# Designing a minibinder against IraM, edit by edit

The target is the anti-adapter protein IraM from Enterobacteriaceae. The site is a surface of strands, rich in hydrophobic side chains, bordered by loops and a helix.

Target sequence: MKWKVIDSLVSPSTGTVFSCVISARNLKLVLWYEASLFLKAGDELTTSDLGFFINGRKNEIALCNVSAFNAQLWKTMREKSDCPGNGIGSPKICSNPAPCKLKTCPFGLNKASGPV

Starting binder, with 70 residues and three helices: LRPSFSRATRAAVERSVAFNDRLEEAGPENPDALEERREEIRRHMRKMAAVFRKNPSVFDLFVAVFEARQ

Here is the predicted structure of the unmutated complex.
């Protein structure tokens, strides 16, 4: 079954990602998964008994939940997000003061260092 | 495909869908309910991660549930 990734939001406090995906039948789901993988808008996800395929390549995706898409909840999650990469613009510095559980920033941001 | 899922696996999916429904009911109209549920959410995440890790095809059961709701 084929899905198109529409949007993704990073959760730095949990080290996870939420991705909104849509099927050919216009079913929208939210995938909640560990941030060892980052699905971006325009990516194609194929699901089968053989596993998950991202843009035609087999990948492991560590799912934590599957839910229906809710537009108001998605808007609230983005607005209250601690990750500057979820917002509009192109920041170069991660301004989130809290520890980030992602090992590699999917947006390529540098962590702001505290005072020496 | 569906007949191969255990009773426990199906019950876990049903609890997950019910949990998602409760979060939606508390959503934008009651954002404080989500904050109060942080530990419950973490516990749910751990349980479902184990379910998906044990049987990735559980994803198809979620799809069937949400397709039936359309």

Every structure here, like every gain, loss or neutral result, is a computed estimate rather than a measurement.

The binder's first helix runs past target N65, S67 and N70. Its second meets target W32 and L63 through V66, and its third covers target W3, L29, V66 and their neighbours. Each design is compared with the parent sequence, meaning the best so far, and edited positions always belong to the binder.

## L to R at position 1, A to M at position 49

What happens with arginine at 1 and methionine at 49? The calculation strongly disfavors the pair. Binder L1 has no steady target contact, while A49 in helix 2 grazes target L63 and C64. Methionine may crowd that spot, but the design has no reliable pose and neither edit is isolated.

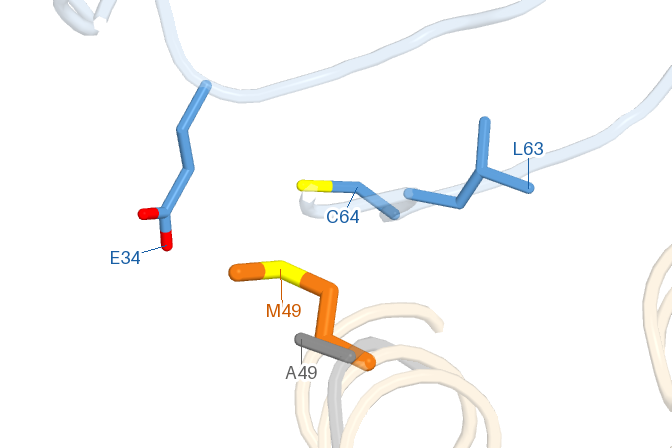
A to M at position 49, overlaid on the parent's pose, with the old side chain gray, the new one orange and target E34, L63 and C64 blue. Here and below, any dashes link polar atoms that lie close in one sampled model; the description keeps to bonds found in a majority of the models.

## E to R at position 24

Can arginine replace glutamate at 24? The modelled interaction gets much weaker. Binder E24 in helix 1 rests against target N70, whereas the arginine design cannot be placed with confidence. A longer, positive side chain may fit poorly here.

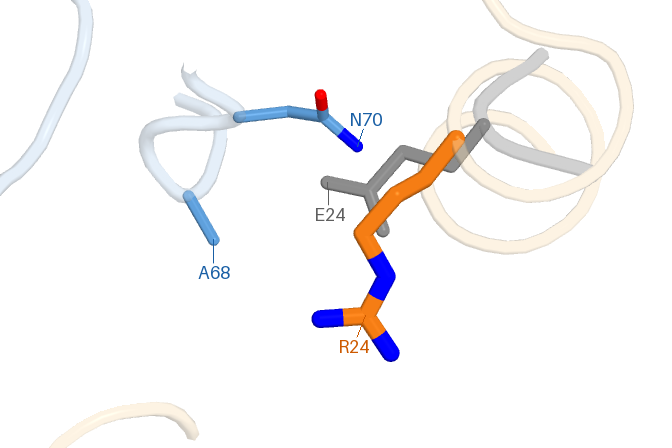
E to R at position 24, overlaid on the parent's pose near target A68 and N70.

## F to W at position 62

How does tryptophan fare at 62? It is expected to hurt. Binder F62 in helix 3 touches target V66, and W62 also reaches L29 and S67. Contacts appear elsewhere too, but binder S16 and N20 lose their hydrogen bonds to the target, suggesting that the larger ring shifts the whole binder.

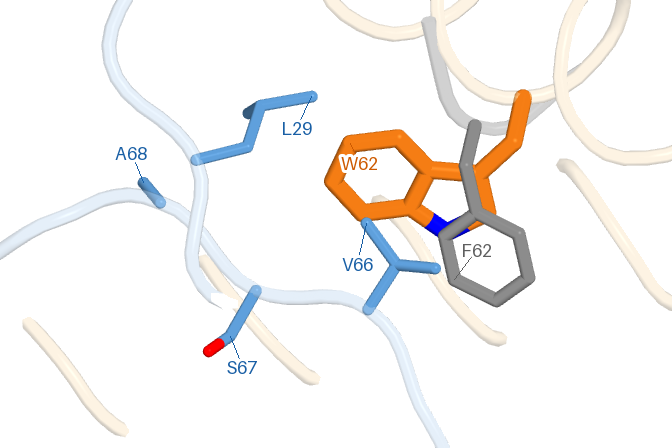
F to W at position 62, beside target L29, V66, S67 and A68.

## F to V at position 59

Will valine serve at 59? It is heavily disfavored by the calculation. Binder F59 in helix 3 nestles among target W3, L31, T47, F52 and V66. Valine gives no dependable pose, probably because it is too short to fill this pocket.

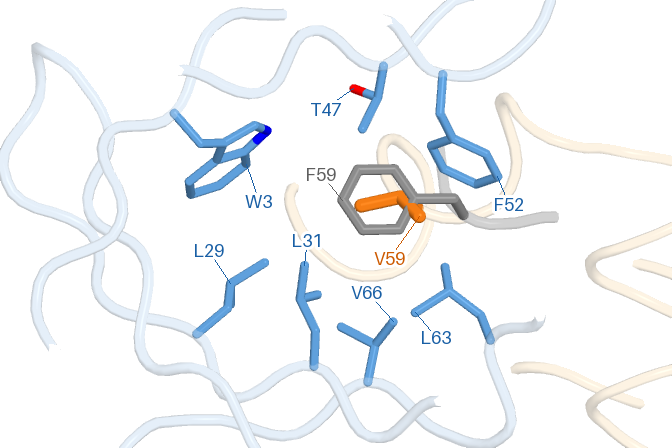
F to V at position 59, among target W3, L31, T47, F52 and V66.

## F to Q at position 59

What about the longer glutamine? The modelled interaction weakens sharply, and the binder's placement is again uncertain. A polar amide is probably a poor substitute for a ring among mostly greasy neighbours.

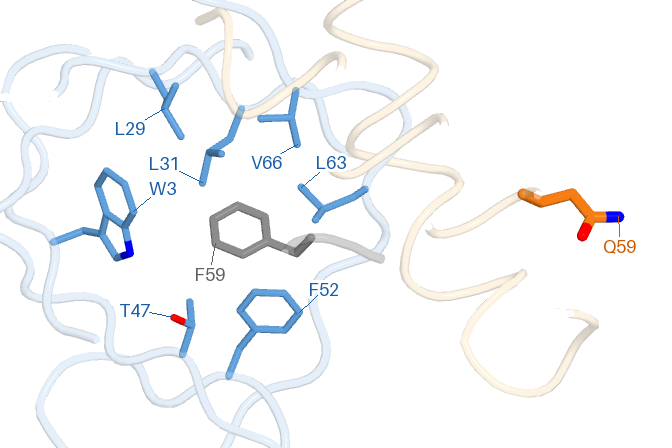
F to Q at position 59, overlaid on the parent's pose among target W3, L31, F52 and V66.

## F to L at position 59

And leucine at the same position? It is disfavored too, though less severely. Binder L59 keeps target T47 and V66 but loses W3, L31 and F52. Together, these substitutions suggest that the pocket needs both hydrophobic character and the reach of a ring.

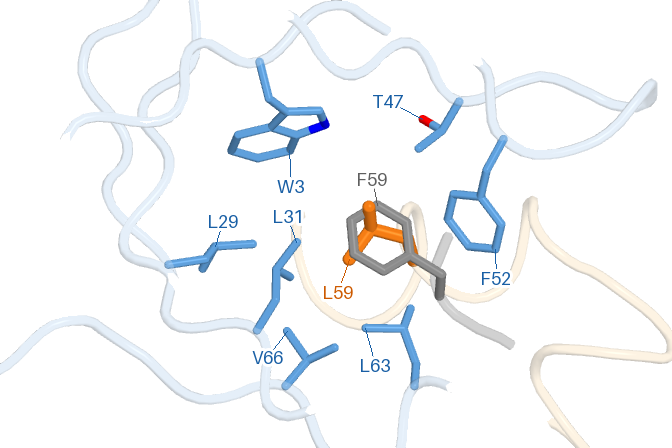
F to L at position 59, among target W3, L31, T47, F52 and V66.

## F to Y at position 66

What does a hydroxyl on the ring at 66 do? The modelled interaction gets much stronger, and tyrosine enters the parent sequence. This helix 3 ring keeps target L29, S67 and A68 while giving up L27 and V66, and binder P31 gains target K80. Tyrosine may suit this partly polar edge, though the contacts do not explain so large a gain.

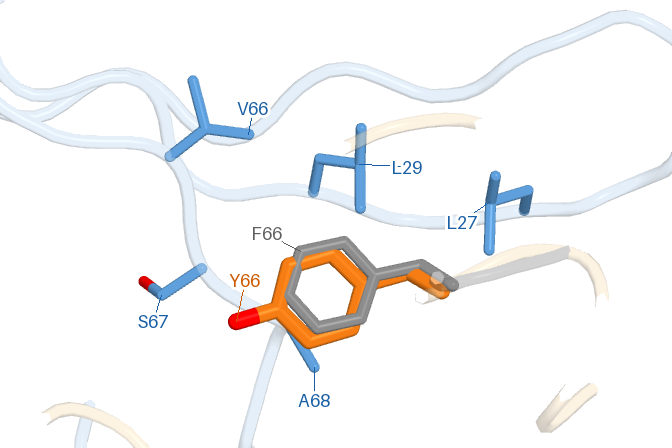
F to Y at position 66, beside target L27, L29, V66, S67 and A68.

## S to A at position 16

What if serine 16 becomes alanine? The calculation is essentially indifferent, and serine stays. Binder S16 in helix 1 hydrogen-bonds to target N65, while alanine makes no lasting contact. Such a bond may be worth little when water can supply a replacement.

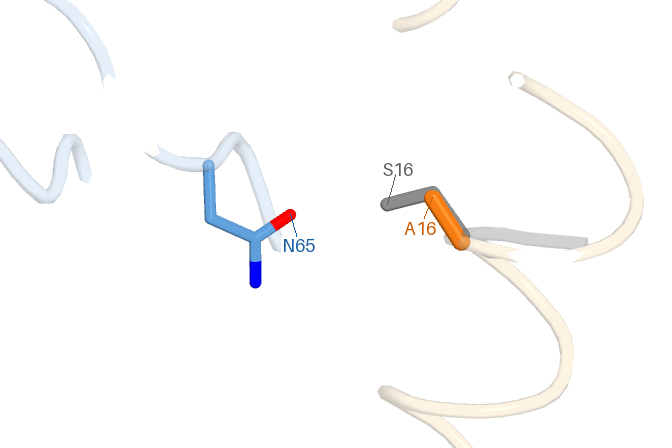
S to A at position 16, beside target N65.

## F to L at position 52

Can leucine stand in at 52? The modelled interaction gets weaker. Binder F52 in helix 2 lies along target L63, C64, N65 and V66, but leucine reaches only L63 and C64. A new hydrogen bond from binder Y66 to the target V66 backbone apparently cannot offset the lost coverage.

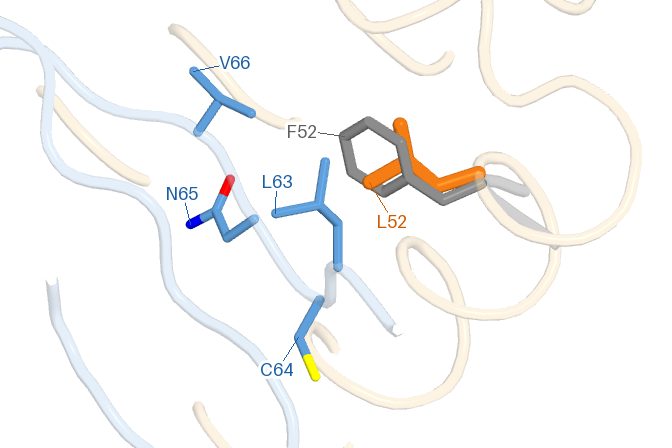
F to L at position 52, along target L63 through V66.

## L to I at position 34

Does swapping leucine 34 for its isomer matter? It is expected to hurt badly. Binder L34 in helix 2 only brushes target L73, yet isoleucine leaves no trustworthy pose. That light contact explains little, although branching next to the backbone might disturb the binder's helix.

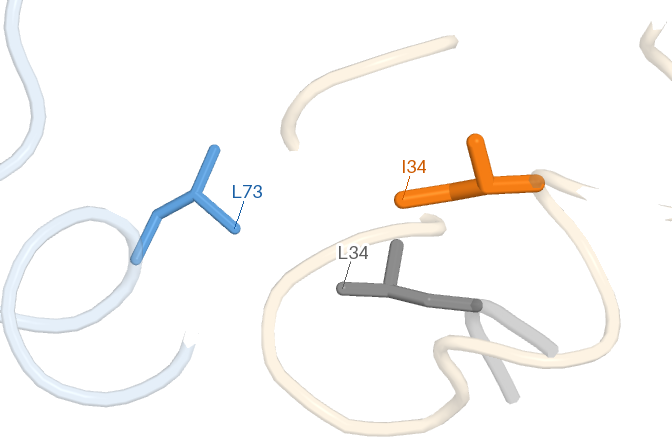
L to I at position 34, near target L73.

## R to E at position 42

What follows from reversing the charge at 42? The modelled interaction hardly changes, and arginine stays. Binder R42 in helix 2 skims target S13 and T14, and glutamate skims only T14, so charge seems unimportant here.

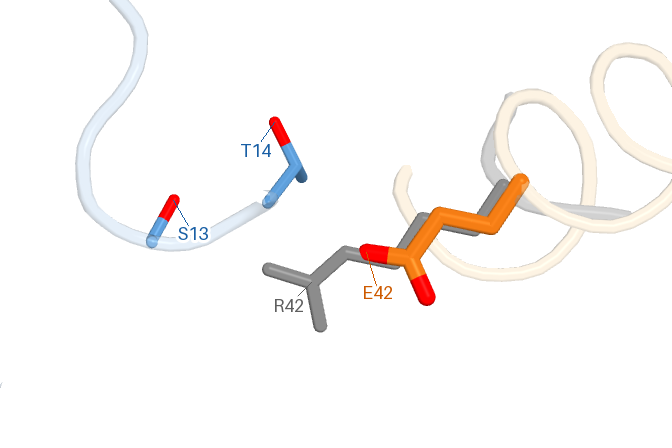
R to E at position 42, near target S13 and T14.

## E to D at position 24, E to V at position 67

How do aspartate at 24 and valine at 67 fare together? They are strongly disfavored by the calculation. In the current parent, binder E24 hydrogen-bonds to target N70; the shorter aspartate keeps only the packing. Binder V67 in helix 3 trades a salt bridge with target R25 for a glancing contact with L27, and binder P31 loses target K80. The cost cannot be assigned to either edit alone.

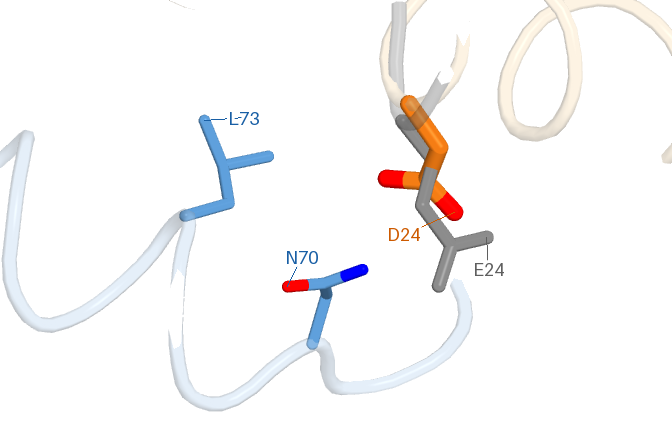
E to D at position 24, near target N70 and L73.

## Y to V at position 66

Could valine take over at 66? The modelled interaction gets far weaker. Binder Y66 covers target L29, S67 and A68, and with valine no convincing pose emerges. A small branched side chain presumably cannot span that surface.

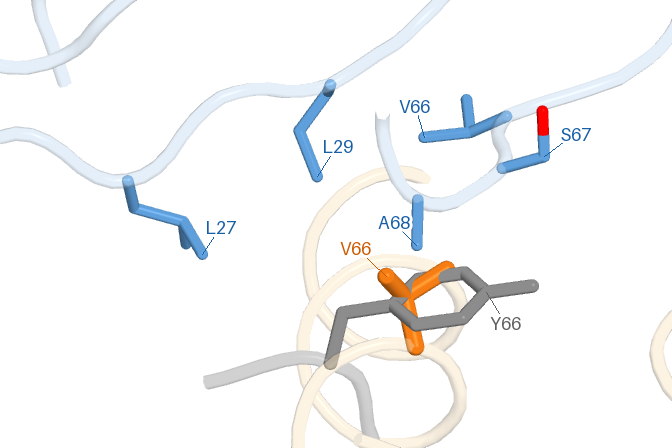
Y to V at position 66, beside target L29, S67 and A68.

## P to W at position 31, Y to F at position 66

What about tryptophan at 31 with phenylalanine back at 66? The combination is expected to hurt greatly. Binder loop residue 31 moves from target T76 and K80 to L73, and binder P28 loses target Q72. Binder F66 keeps the tyrosine's contacts and adds target V66. The earlier single edit at 66 suggests that losing the hydroxyl contributes, while the tryptophan's own effect is unknown.

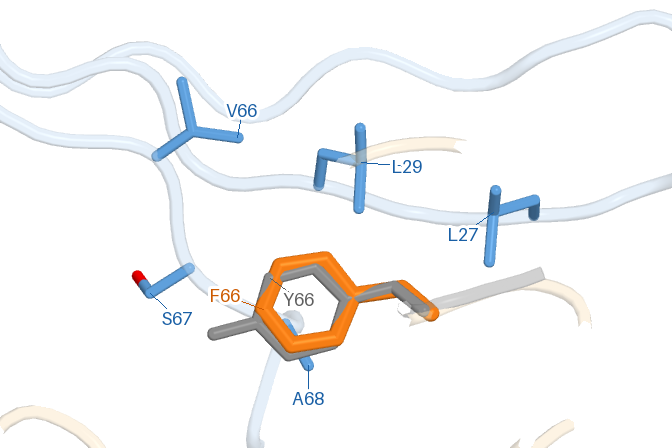
Y to F at position 66, beside target L29, V66, S67 and A68.

## N to T at position 20

Is threonine a match for asparagine at 20? The calculation disfavors it. Binder N20 in helix 1 hydrogen-bonds to target N65 and the V66 backbone, and leans on S67. Threonine keeps only the N65 bond, probably for lack of reach. Farther along, binder E24 and P28 lose target N70 and Q72, although binder Y66 gains contact with target V66.

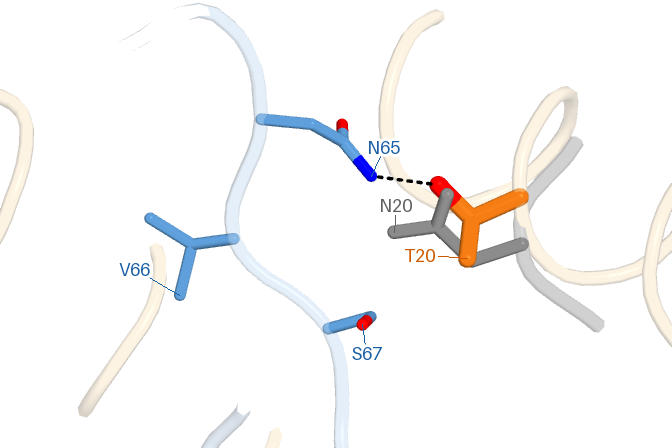
N to T at position 20, beside target N65, V66 and S67.

## S to N at position 4

What does asparagine bring at 4? The computed effect is about neutral, so serine stays. Neither residue in this binder loop holds onto the target. Binder P28 and P31 lose target Q72 and K80, with no evident penalty.

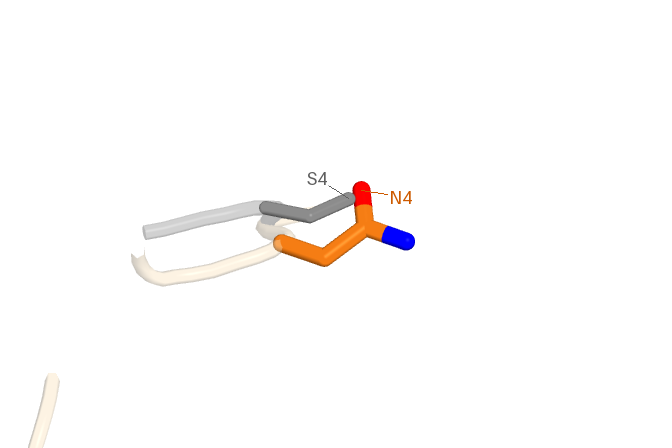
S to N at position 4, with no target residue near enough to draw.

## E to A at position 24, P to A at position 28

What happens with alanine at both 24 and 28? The calculation favors the pair, and both join the parent sequence. Binder A24 gives up the hydrogen bond to target N70, and A28 only grazes target Q72, where proline sat against Q72 and L73.

Elsewhere, binder D32 gains a salt bridge with target K80, and binder L34 and Y66 settle against target L73 and L27, respectively. Binder P31 leaves target K80, and binder E67 loses its bridge to target R25. Alanine favors helices, so the end of helix 1 may seat its neighbours better.

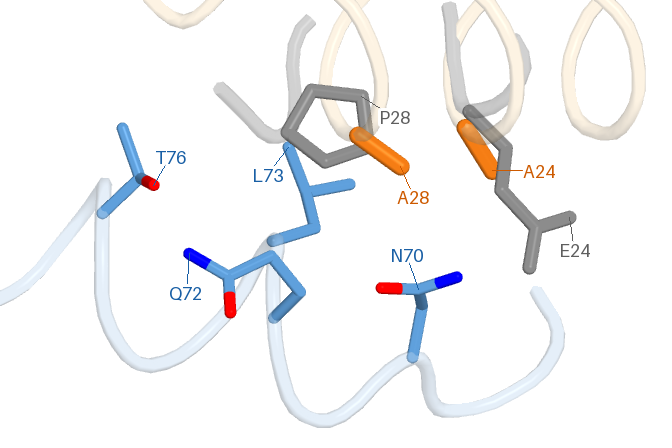
E to A at position 24 and P to A at position 28, near target N70, Q72, L73 and T76.

## A to E at position 24

What if glutamate returns at 24? The modelled interaction stays about level, and alanine is retained. Binder E24 recovers its hydrogen bond and packing with target N70, while binder Y66 loses target L27. This points to position 28 as the likely source of the previous gain.

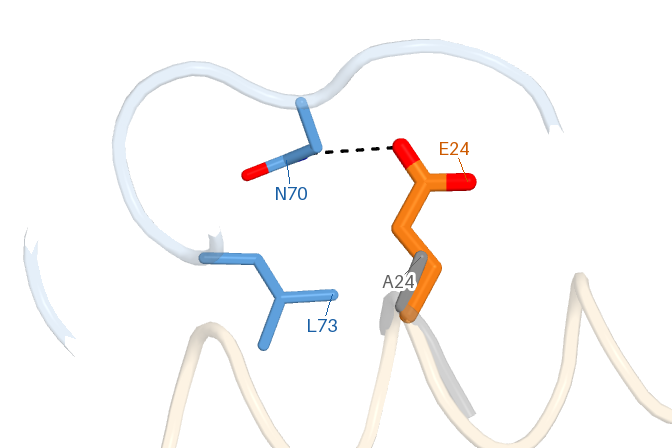
A to E at position 24, near target N70 and L73.

## T to E at position 9

How does glutamate fare at 9? It is expected to help, and it is carried forward. Neither side chain makes steady contact with the target, though binder M45 now reaches target T16. The contacts offer no direct explanation, but glutamate may stabilize helix 1 better than the branched threonine.

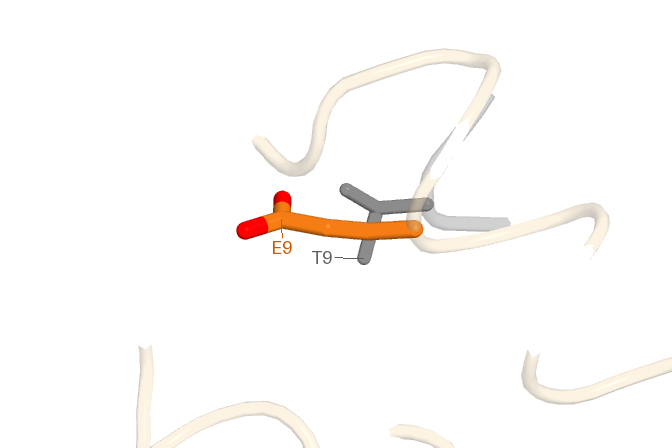
T to E at position 9, with no target residue near enough to draw.

## What IraM asks of a binder

The best design combines T to E at position 9, E to A at position 24, P to A at position 28 and F to Y at position 66. The calculation favors it greatly over the start and models its interface confidently.

Final sequence: LRPSFSRAERAAVERSVAFNDRLAEAGAENPDALEERREEIRRHMRKMAAVFRKNPSVFDLFVAVYEARQ

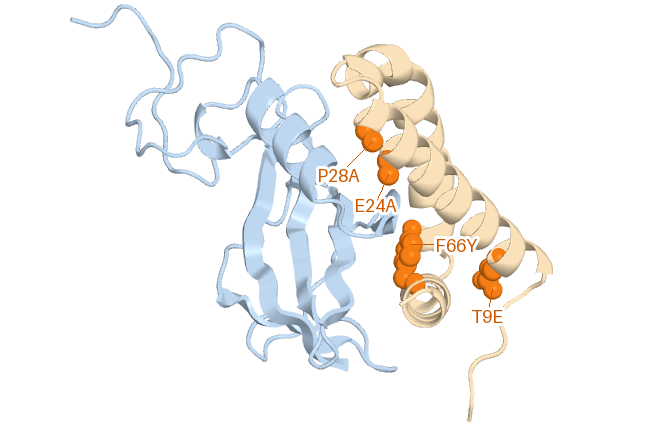
The final complex, with the target pale blue, the binder pale orange and side chains that differ from the start as orange spheres.

The predictions favor an aromatic core on the binder: F59 in the pocket around target W3 and L31, F52 along target L63 through V66, and Y66 over target L29, S67 and A68. In the final model, that tyrosine also hydrogen-bonds to the target V66 backbone. Beside this core, they favor binder N20, whose amide bonds to target N65 and the V66 backbone. Farther out, they prefer helix-friendly glutamate at binder position 9 and, probably, alanine at 28.

The calculation tolerates alanine at binder position 16, glutamate at 42, asparagine at 4, and either alanine or glutamate at 24. It argues against nonaromatic replacements at 52, 59 and 66, tryptophan at 62, threonine at 20, arginine at 24 and isoleucine at 34.